# Interface mutations in a minibinder against an XRE family regulator

The target is an XRE family transcriptional regulator from Desulfonatronovibrionaceae.

Target sequence: MFKEVTGEQIRAARALLGWSQKRLAEETYMSQTPITRLERGIVDRVSTLKLVVQTLEEAGIEFVNRPDGTLGVHLLPDRNDSDKQLTENDQHLT

Starting minibinder sequence: SEEEAAEEEAALEEALFELMRSSVRLQRRIDRAMAAGEDAGELVRELRSIISSMKSLRRAFRKQGADQEDKVDELQDVIRATRSRLKAHEARL

Computed backbone of the complex, before any changes:
């Protein structure tokens, strides 16, 4: 069951990367229509949603979905600036 | 049972996601190798194997029932597009 990343978060992530819908479609090797539908909140297939989210994450996006319903989208700075402005890589499990 | 059917569908969706992710990563490697003028022959052969796996998943979704026809149709479109890219790559090798 899906309930994490929303279409609005996908649109915001794409904008942070400076990507058109066409560019996101190219990065996922899909036509543009599934991308447009996902951004409108229409999930035809969960695997498509997961692939798009994964692609955006690999490009530097972090999605934040808190239990209280707060939603966030961050562009991670690692590719532009490798100083350690955060970071403590504190992983819960290895 | 209803619980067993949900578990099977979840397993198929996870397998499809992993396969699509592998396909994307492989196709990026092919595109980068082709753009750099490097030999992509082995990578293109791996893409053929990916397509075979996609066809197996399509059959598994079809066996789940007629209510999966939209999912089967979407997977058919992905297979067709991936085969088209494979043929174009093979012609360039």
């Amino acid at each position: 069951m899906f309930k994490e990343v929303t279409g609005e978060q996908i649109r915001a992530a794409r904008a942070l990367l400076g990507w058109s819908q066409k560019r996101l479609a190219e990065e996922t090797y899909m036509s543009q229509t599934p991308i447009t539908r996902l951004e409108r909140g229409i999930v035809d297939r969960v695997s498509t949603l997961k692939l798009v989210v994964q692609t955006l994450e690999e490009a530097g996006i972090e999605f934040v979905n808190r239990p209280d319903g707060t939603l966030g989208v961050h562009l991670l700075p690692d590719r532009n600036d490798s100083d350690k402005q955060l970071t403590e890589n504190d992983q819960h499990l290895t | 049972s209803e619980e067993e059917a949900a578990e099977e569908e979840a397993a198929l969706e996870e397998a499809l996601f992993e396969l699509m992710r592998s396909s994307v990563r492989l196709q990026r490697r092919i595109d980068r190798a082709m753009a750099a003028g490097e030999d992509a022959g082995e990578l293109v052969r791996e893409l053929r194997s990916i397509i075979s796996s996609m066809k197996s998943l399509r059959r598994a979704f079809r066996k789940q029932g007629a209510d999966q026809e939209d999912k089967v149709d979407e997977l058919q479109d992905v297979i067709r597009a991936t085969r088209s890219r494979l043929k174009a790559h093979e012609a360039r090798l």

All structures and binding changes described here are computational predictions, not measurements.

## Binder helices 1 and 3 opposite target Lys50 and Arg45

The Glu14Met + Phe17Pro variant is predicted to bind far worse than the starting design, which remains the template, the best design so far. In binder helix 1, Glu14 forms a salt bridge with target Lys50, and Phe17 rests against target Ser47, Lys50 and Leu51. The variant cannot be placed reliably on the target. Proline probably disturbs the helix as well as removing the aromatic ring, but the mutations are not separated here.

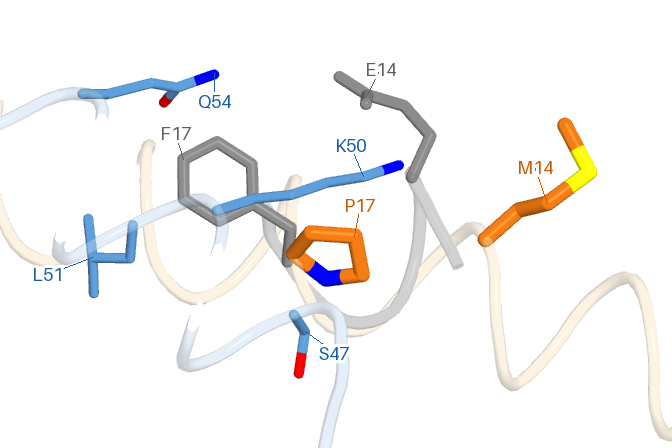
Glu14Met + Phe17Pro, with old side chains in gray, new ones in orange, and target Ser47, Lys50, Leu51 and Gln54 in blue. In every panel, a dashed line is a polar contact in that particular model; the text goes by what most predictions agree on, which may be fewer bonds.

Once Glu74Tyr + Arg85Tyr is in the sequence, predicted affinity is far lower. In helix 3 of the template, Glu74 only grazes target Asp44, Arg45 and Thr48, while binder Arg85 lies against target Tyr29. With both charged residues replaced by bulky rings, no dependable binding mode emerges, and either mutation could be responsible.

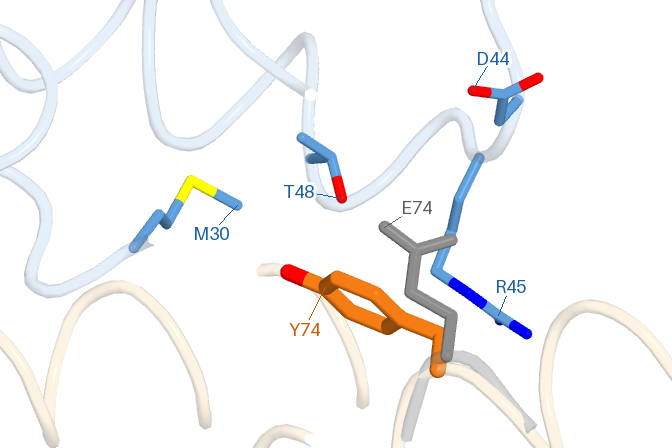
Glu74Tyr, overlaid on the template's pose, with target Asp44, Arg45 and Thr48.

Ala15Glu + Glu74Asp gives a tighter predicted binder than the template. Binder position 15 has no stable target contact before or after. The shorter Asp74 sits against target Arg45 and forms a salt bridge with it, while binder Lys71 loses its packing there. The new charge pair is a plausible cause, although Glu15 may contribute indirectly. Both mutations are carried forward.

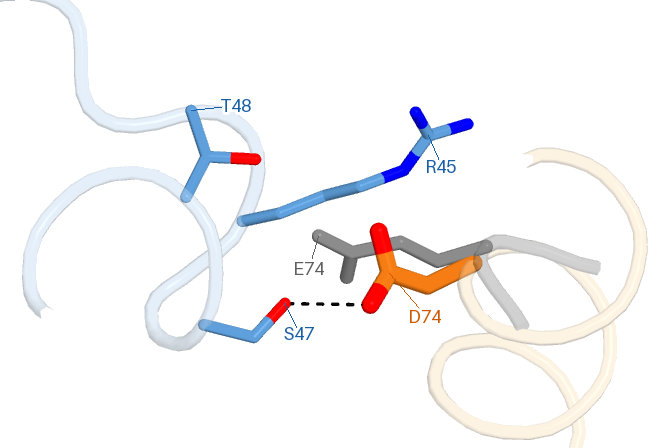
Glu74Asp, with the old binder overlaid on the new pose, beside target Arg45, Ser47 and Thr48.

## The surface around target Tyr29 and Gln54

The modelled outcome for Gln27Lys, relative to the template, is a large loss. Binder Gln27 lies against target Tyr29 and shares a backbone hydrogen bond with it. With lysine, the placement of the binder becomes uncertain, suggesting that a longer, charged side chain fits this site less well than the neutral amide.

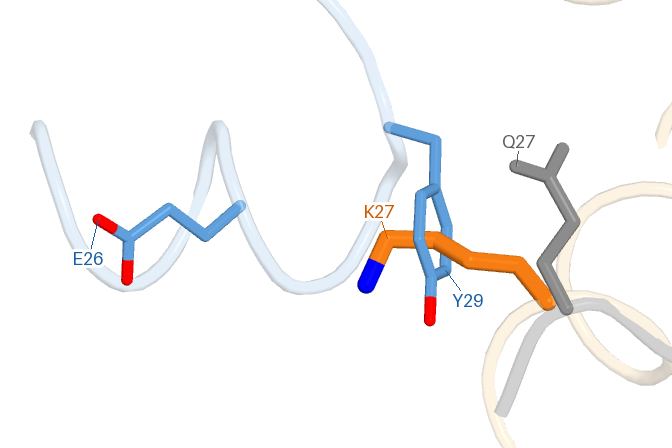
Gln27Lys, overlaid on the template's pose, with target Glu26 and Tyr29.

If Arg21Leu + Asp74Glu is introduced, the template is expected to be roughly matched as a binder. Binder Leu21 keeps the contact that arginine makes with target Gln54 and adds a nonpolar one with target Leu51. Binder Glu74 preserves the packing and salt bridge with target Arg45. The mutations may each be neutral or may offset one another, and the pair is not retained.

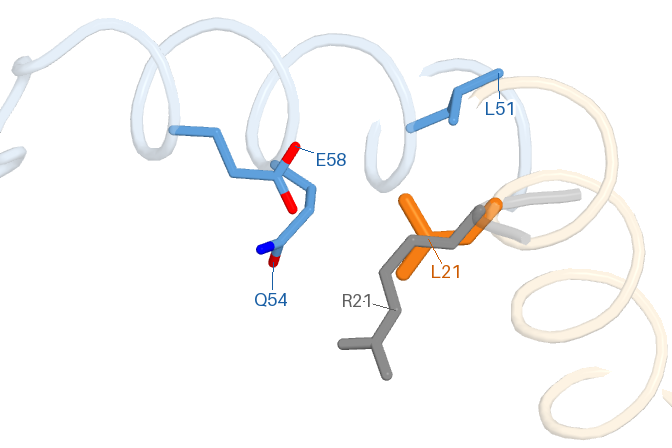
Arg21Leu with target Leu51, Gln54 and Glu58.

The Asp31Val variant shows no clear gain or loss in predicted binding. Valine cannot replace the hydrogen bond from binder Asp31 to target Tyr29, and binder Arg28 also stops packing against that ring. These interactions appear dispensable in this setting, and the template is unchanged.

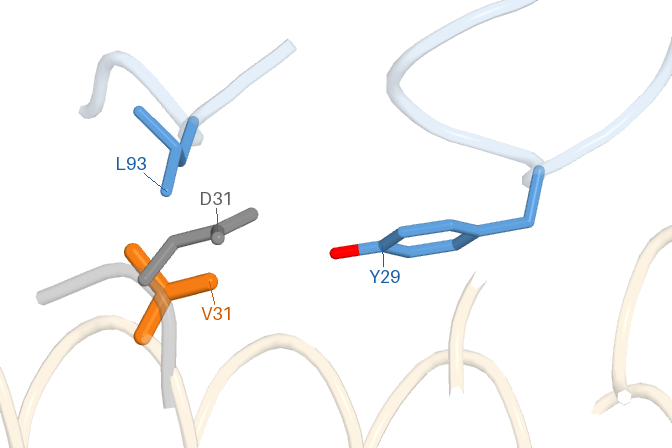
Asp31Val with target Tyr29 and Leu93.

## Target Asp44 and the face of binder helix 1

With Asp70Val in the sequence, computed affinity is higher. Binder Asp70 has no persistent target contact, whereas Val70 settles against target Asp44, and binder Glu13 gains packing against target Arg45. Replacing a carboxylate near an acidic target residue probably relieves repulsion and permits a closer approach. This variant becomes the template.

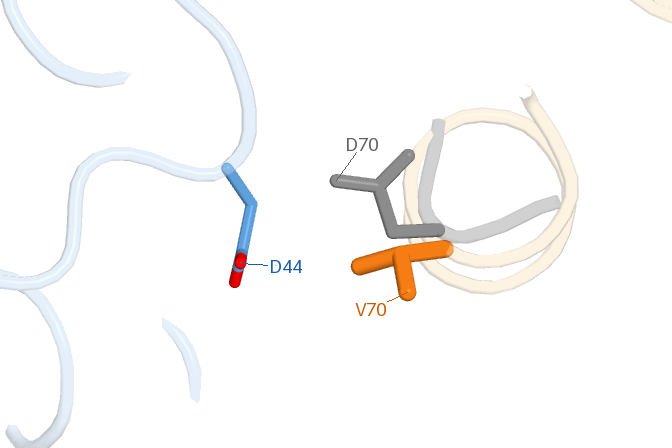
Asp70Val, with the old binder overlaid on the new pose, beside target Asp44.

Gln27Asn gives a far looser predicted binder than the template. Both side chains touch target Tyr29, so the contacts do not explain the loss. Asparagine keeps the amide but is one methylene shorter, which may mean that the exact reach of glutamine matters.

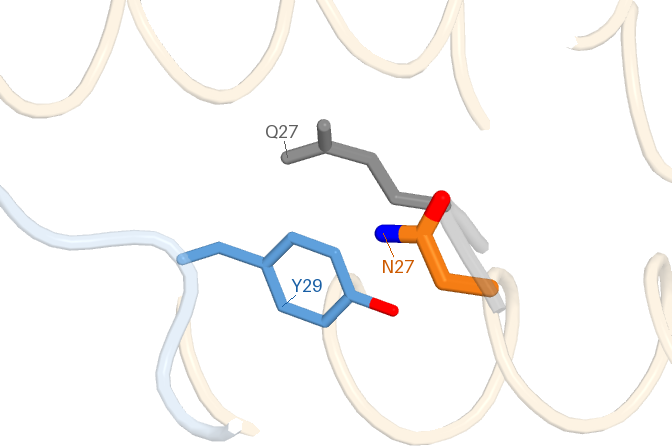
Gln27Asn with target Tyr29.

For Glu14Tyr, the predicted outcome against the template is a loss. The salt bridge from binder Glu14 to target Lys50 disappears, the tyrosine finds no lasting partner, and binder Glu13 no longer rests against target Arg45. An acidic side chain seems to suit the neighboring lysine better than an uncharged ring does.

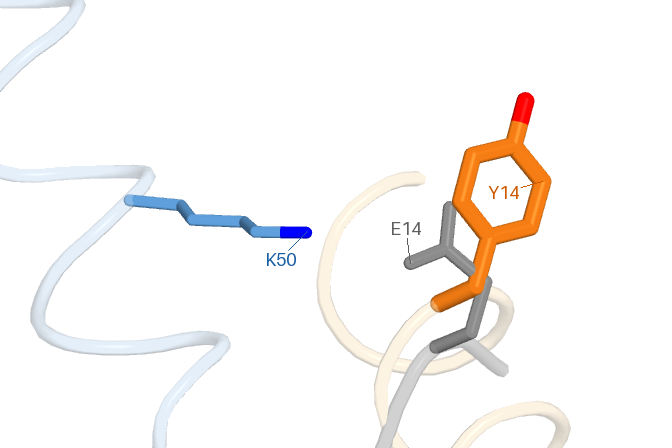
Glu14Tyr with target Lys50.

If Arg25Lys + Gln27His is introduced, the template remains the better predicted binder. Neither residue at binder position 25 engages the target consistently, and binder His27 still touches target Tyr29. Elsewhere, binder Arg21 gains a salt bridge with target Glu58 and binder Asp74 a backbone hydrogen bond with target Arg45, while binder Leu16 loses contact with that arginine. The earlier results at position 27 make histidine the likelier cause, but it is not isolated.

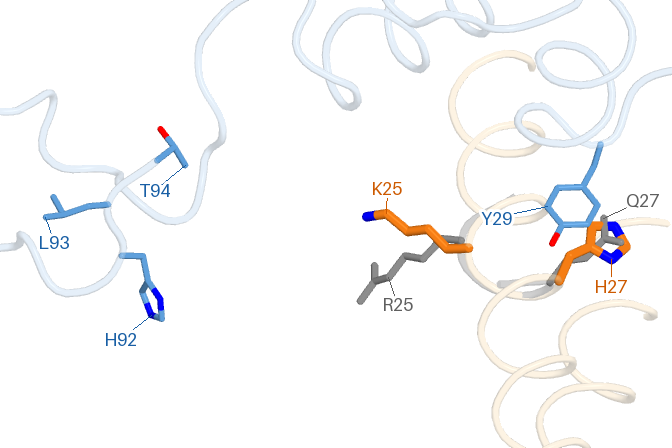
Arg25Lys + Gln27His with target Tyr29, His92, Leu93 and Thr94.

## The target loop and helix from Asp44 to Glu58

The Asp74Glu variant is predicted to bind better and becomes the template. Binder Asp74 forms a salt bridge with target Arg45. The longer glutamate gives this up but stays against the arginine, reaches target Pro34 and hydrogen-bonds to target Thr48. Both acids lie near the like charge of target Asp44. This restores the starting residue, whose extra reach may be more useful now that binder Val70 is present.

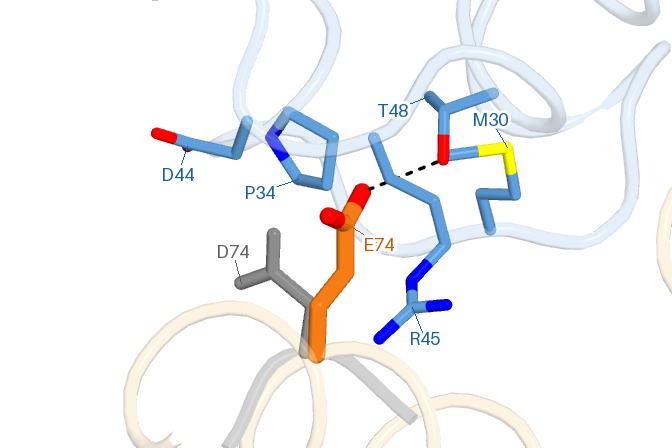
Asp74Glu with target Pro34, Asp44, Arg45 and Thr48.

Once Phe17Glu is in place, modelled affinity is far lower. Binder Phe17 covers the target helix around Lys50 and Leu51, and the variant has no well-defined position on the target. A carboxylate is costly to bury against a leucine, so the result suggests that this patch needs a hydrophobic partner.

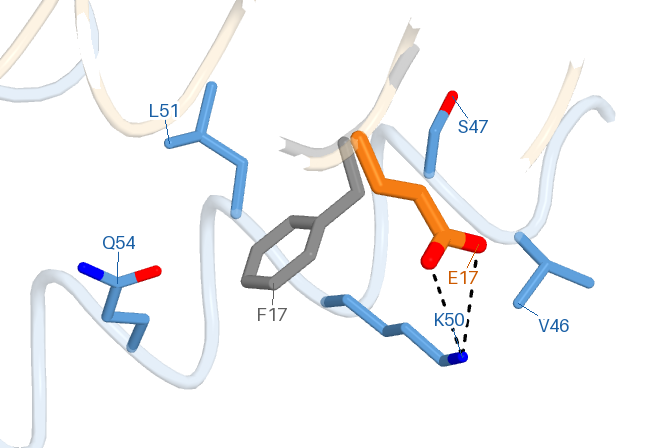
Phe17Glu with target Ser47, Lys50, Leu51 and Gln54.

Arg25Lys alone gives about as tight a predicted binder as the template, and is not adopted. In this template, binder Arg25 forms a salt bridge with target Glu58, which lysine does not maintain. The bridge therefore seems to add little, and the result further implicates His27 in the earlier paired loss.

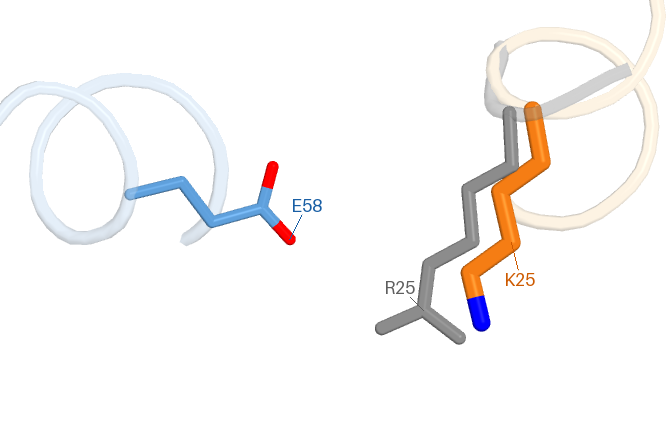
Arg25Lys with target Glu58.

The computed outcome for Glu74Arg is a large loss of binding. Binder Arg74 only brushes target Asp44 and Arg45, giving up the glutamate's packing at target Pro34 and hydrogen bond to target Thr48. Although arginine could in principle pair with the aspartate, its bulk and positive charge probably fit poorly beside target Arg45.

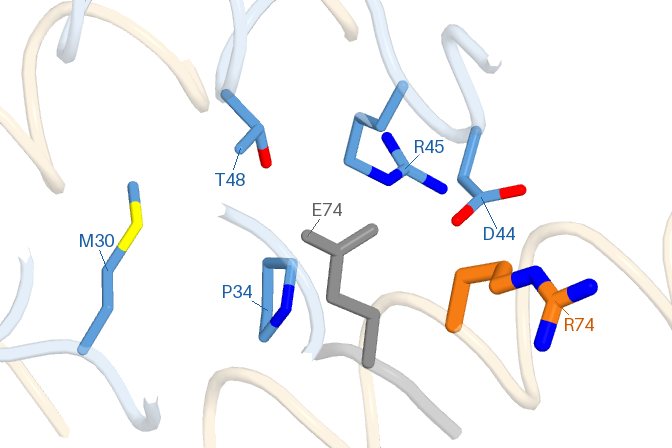
Glu74Arg with target Pro34, Asp44, Arg45 and Thr48.

If Glu13Tyr + Asp31Glu is introduced, the template is expected to be the far better binder. Binder Glu13 lies against target Arg45, forms a salt bridge with it, and hydrogen-bonds to the side chain and backbone of target Ser47. Binder Asp31 hydrogen-bonds to target Tyr29. The variant yields no trustworthy complex. Because position 31 tolerates valine, Tyr13 is the stronger suspect, though Glu31 cannot be excluded.

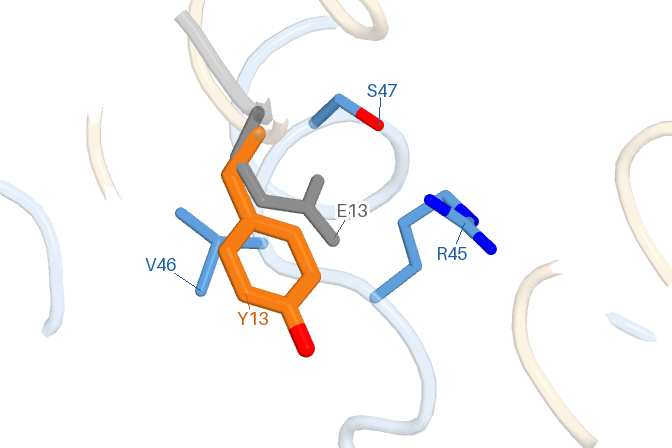
Glu13Tyr, overlaid on the template's pose, with target Arg45, Val46 and Ser47.

The Arg21Glu variant is predicted to bind worse and is dropped. Binder Glu21 still hydrogen-bonds to target Gln54, but lacks the arginine's packing there and brings a negative charge close to target Glu58. Binder Arg25 also loses its salt bridge with that glutamate. Since this bridge appears dispensable, repulsion and reduced packing are the likelier explanations.

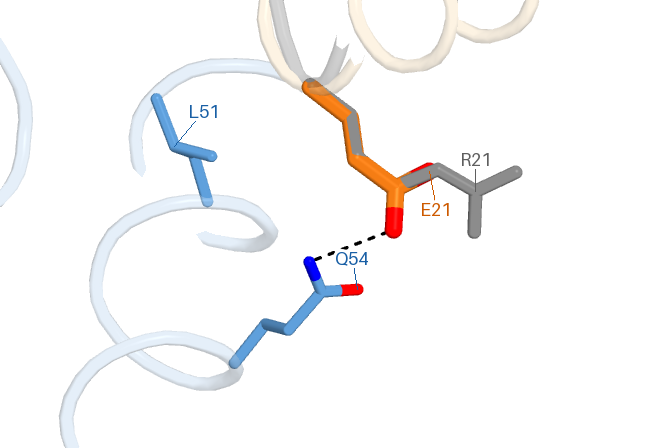
Arg21Glu, with the old binder overlaid on the new pose, beside target Leu51 and Gln54.

## Binder helix 3 near target Tyr29

With Arg85Phe in the sequence, predicted affinity is higher, and the mutation joins the template. Both residues lie against target Tyr29, but phenylalanine offers an uncharged aromatic surface that probably suits the ring better. Binder Asp31 gains packing against the same tyrosine, binder Glu74 a hydrogen bond to the backbone of target Thr48, and binder Asp77 a salt bridge with target Arg45. Binder Glu13 loses its packing at target Arg45 and its hydrogen bonds to target Ser47, so the gain may reflect a wider adjustment of the interface.

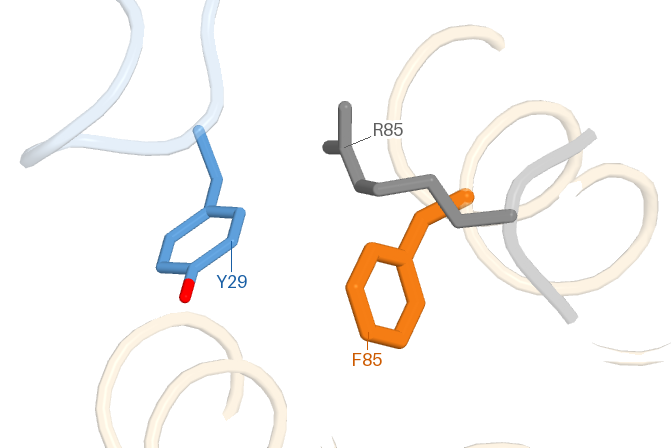
Arg85Phe with target Tyr29.

His89Ala gives a far looser predicted binder than the template. Neither residue makes sustained contact with the target, so direct interactions do not account for this. Binder Met20, Asp31 and Val70 lose packing against target Ser47, Tyr29 and Asp44, respectively, while binder Glu13, Lys71 and Glu74 gain interactions with target Arg45. Histidine may help hold the binder helices in a favorable arrangement.

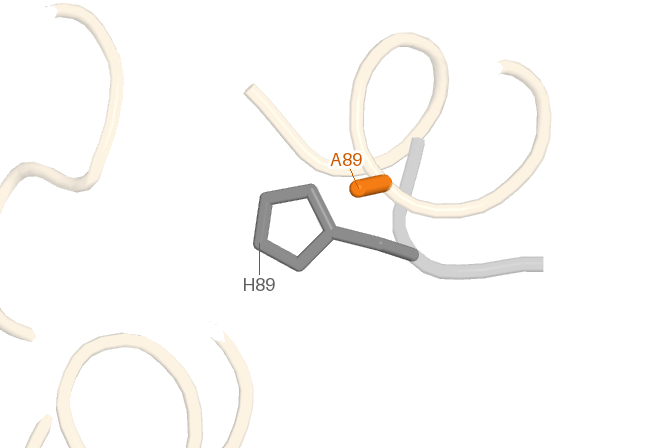
His89Ala, with no target residue near enough to be drawn.

## The interface as a whole

The best design is the Arg85Phe variant, which has a confidently modelled interface and is predicted to bind far better than the starting design. It carries Ala15Glu + Asp70Val + Arg85Phe, with position 74 returned to glutamate.

Final sequence: SEEEAAEEEAALEEELFELMRSSVRLQRRIDRAMAAGEDAGELVRELRSIISSMKSLRRAFRKQGADQEVKVDELQDVIRATRSFLKAHEARL

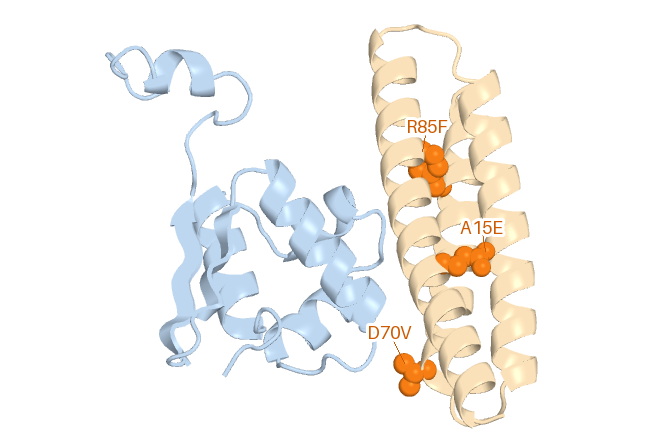
The final complex, with the target in pale blue, the binder in pale orange, and the Ala15Glu, Asp70Val and Arg85Phe side chains as orange spheres.

The predictions favor a binder whose helix 1 lays a hydrophobic strip, made of Leu16, Phe17, Met20 and Val24, across the target surface around Ser47 and Leu51. Of these, only Phe17 is probed by mutation. Flanking charges do best when they complement the target, with binder Glu14 near target Lys50 and no acid at binder position 21 near target Glu58. Binder Arg28, also unvaried, links to target Glu27, Thr55 and Glu58.

Around target Tyr29, the favored binder residues are glutamine at 27 and phenylalanine at 85, while position 31 can do without its hydrogen bond. Opposite target Asp44, Arg45 and Thr48, they are nonpolar valine at 70 and an acid at 74, preferably glutamate once Val70 is present.

The predictions argue against proline or an acid at binder position 17, tyrosine at 14 and probably 13, lysine, asparagine or probably histidine at 27, and arginine at 74. They also favor keeping binder His89, even though it has no lasting contact with the target.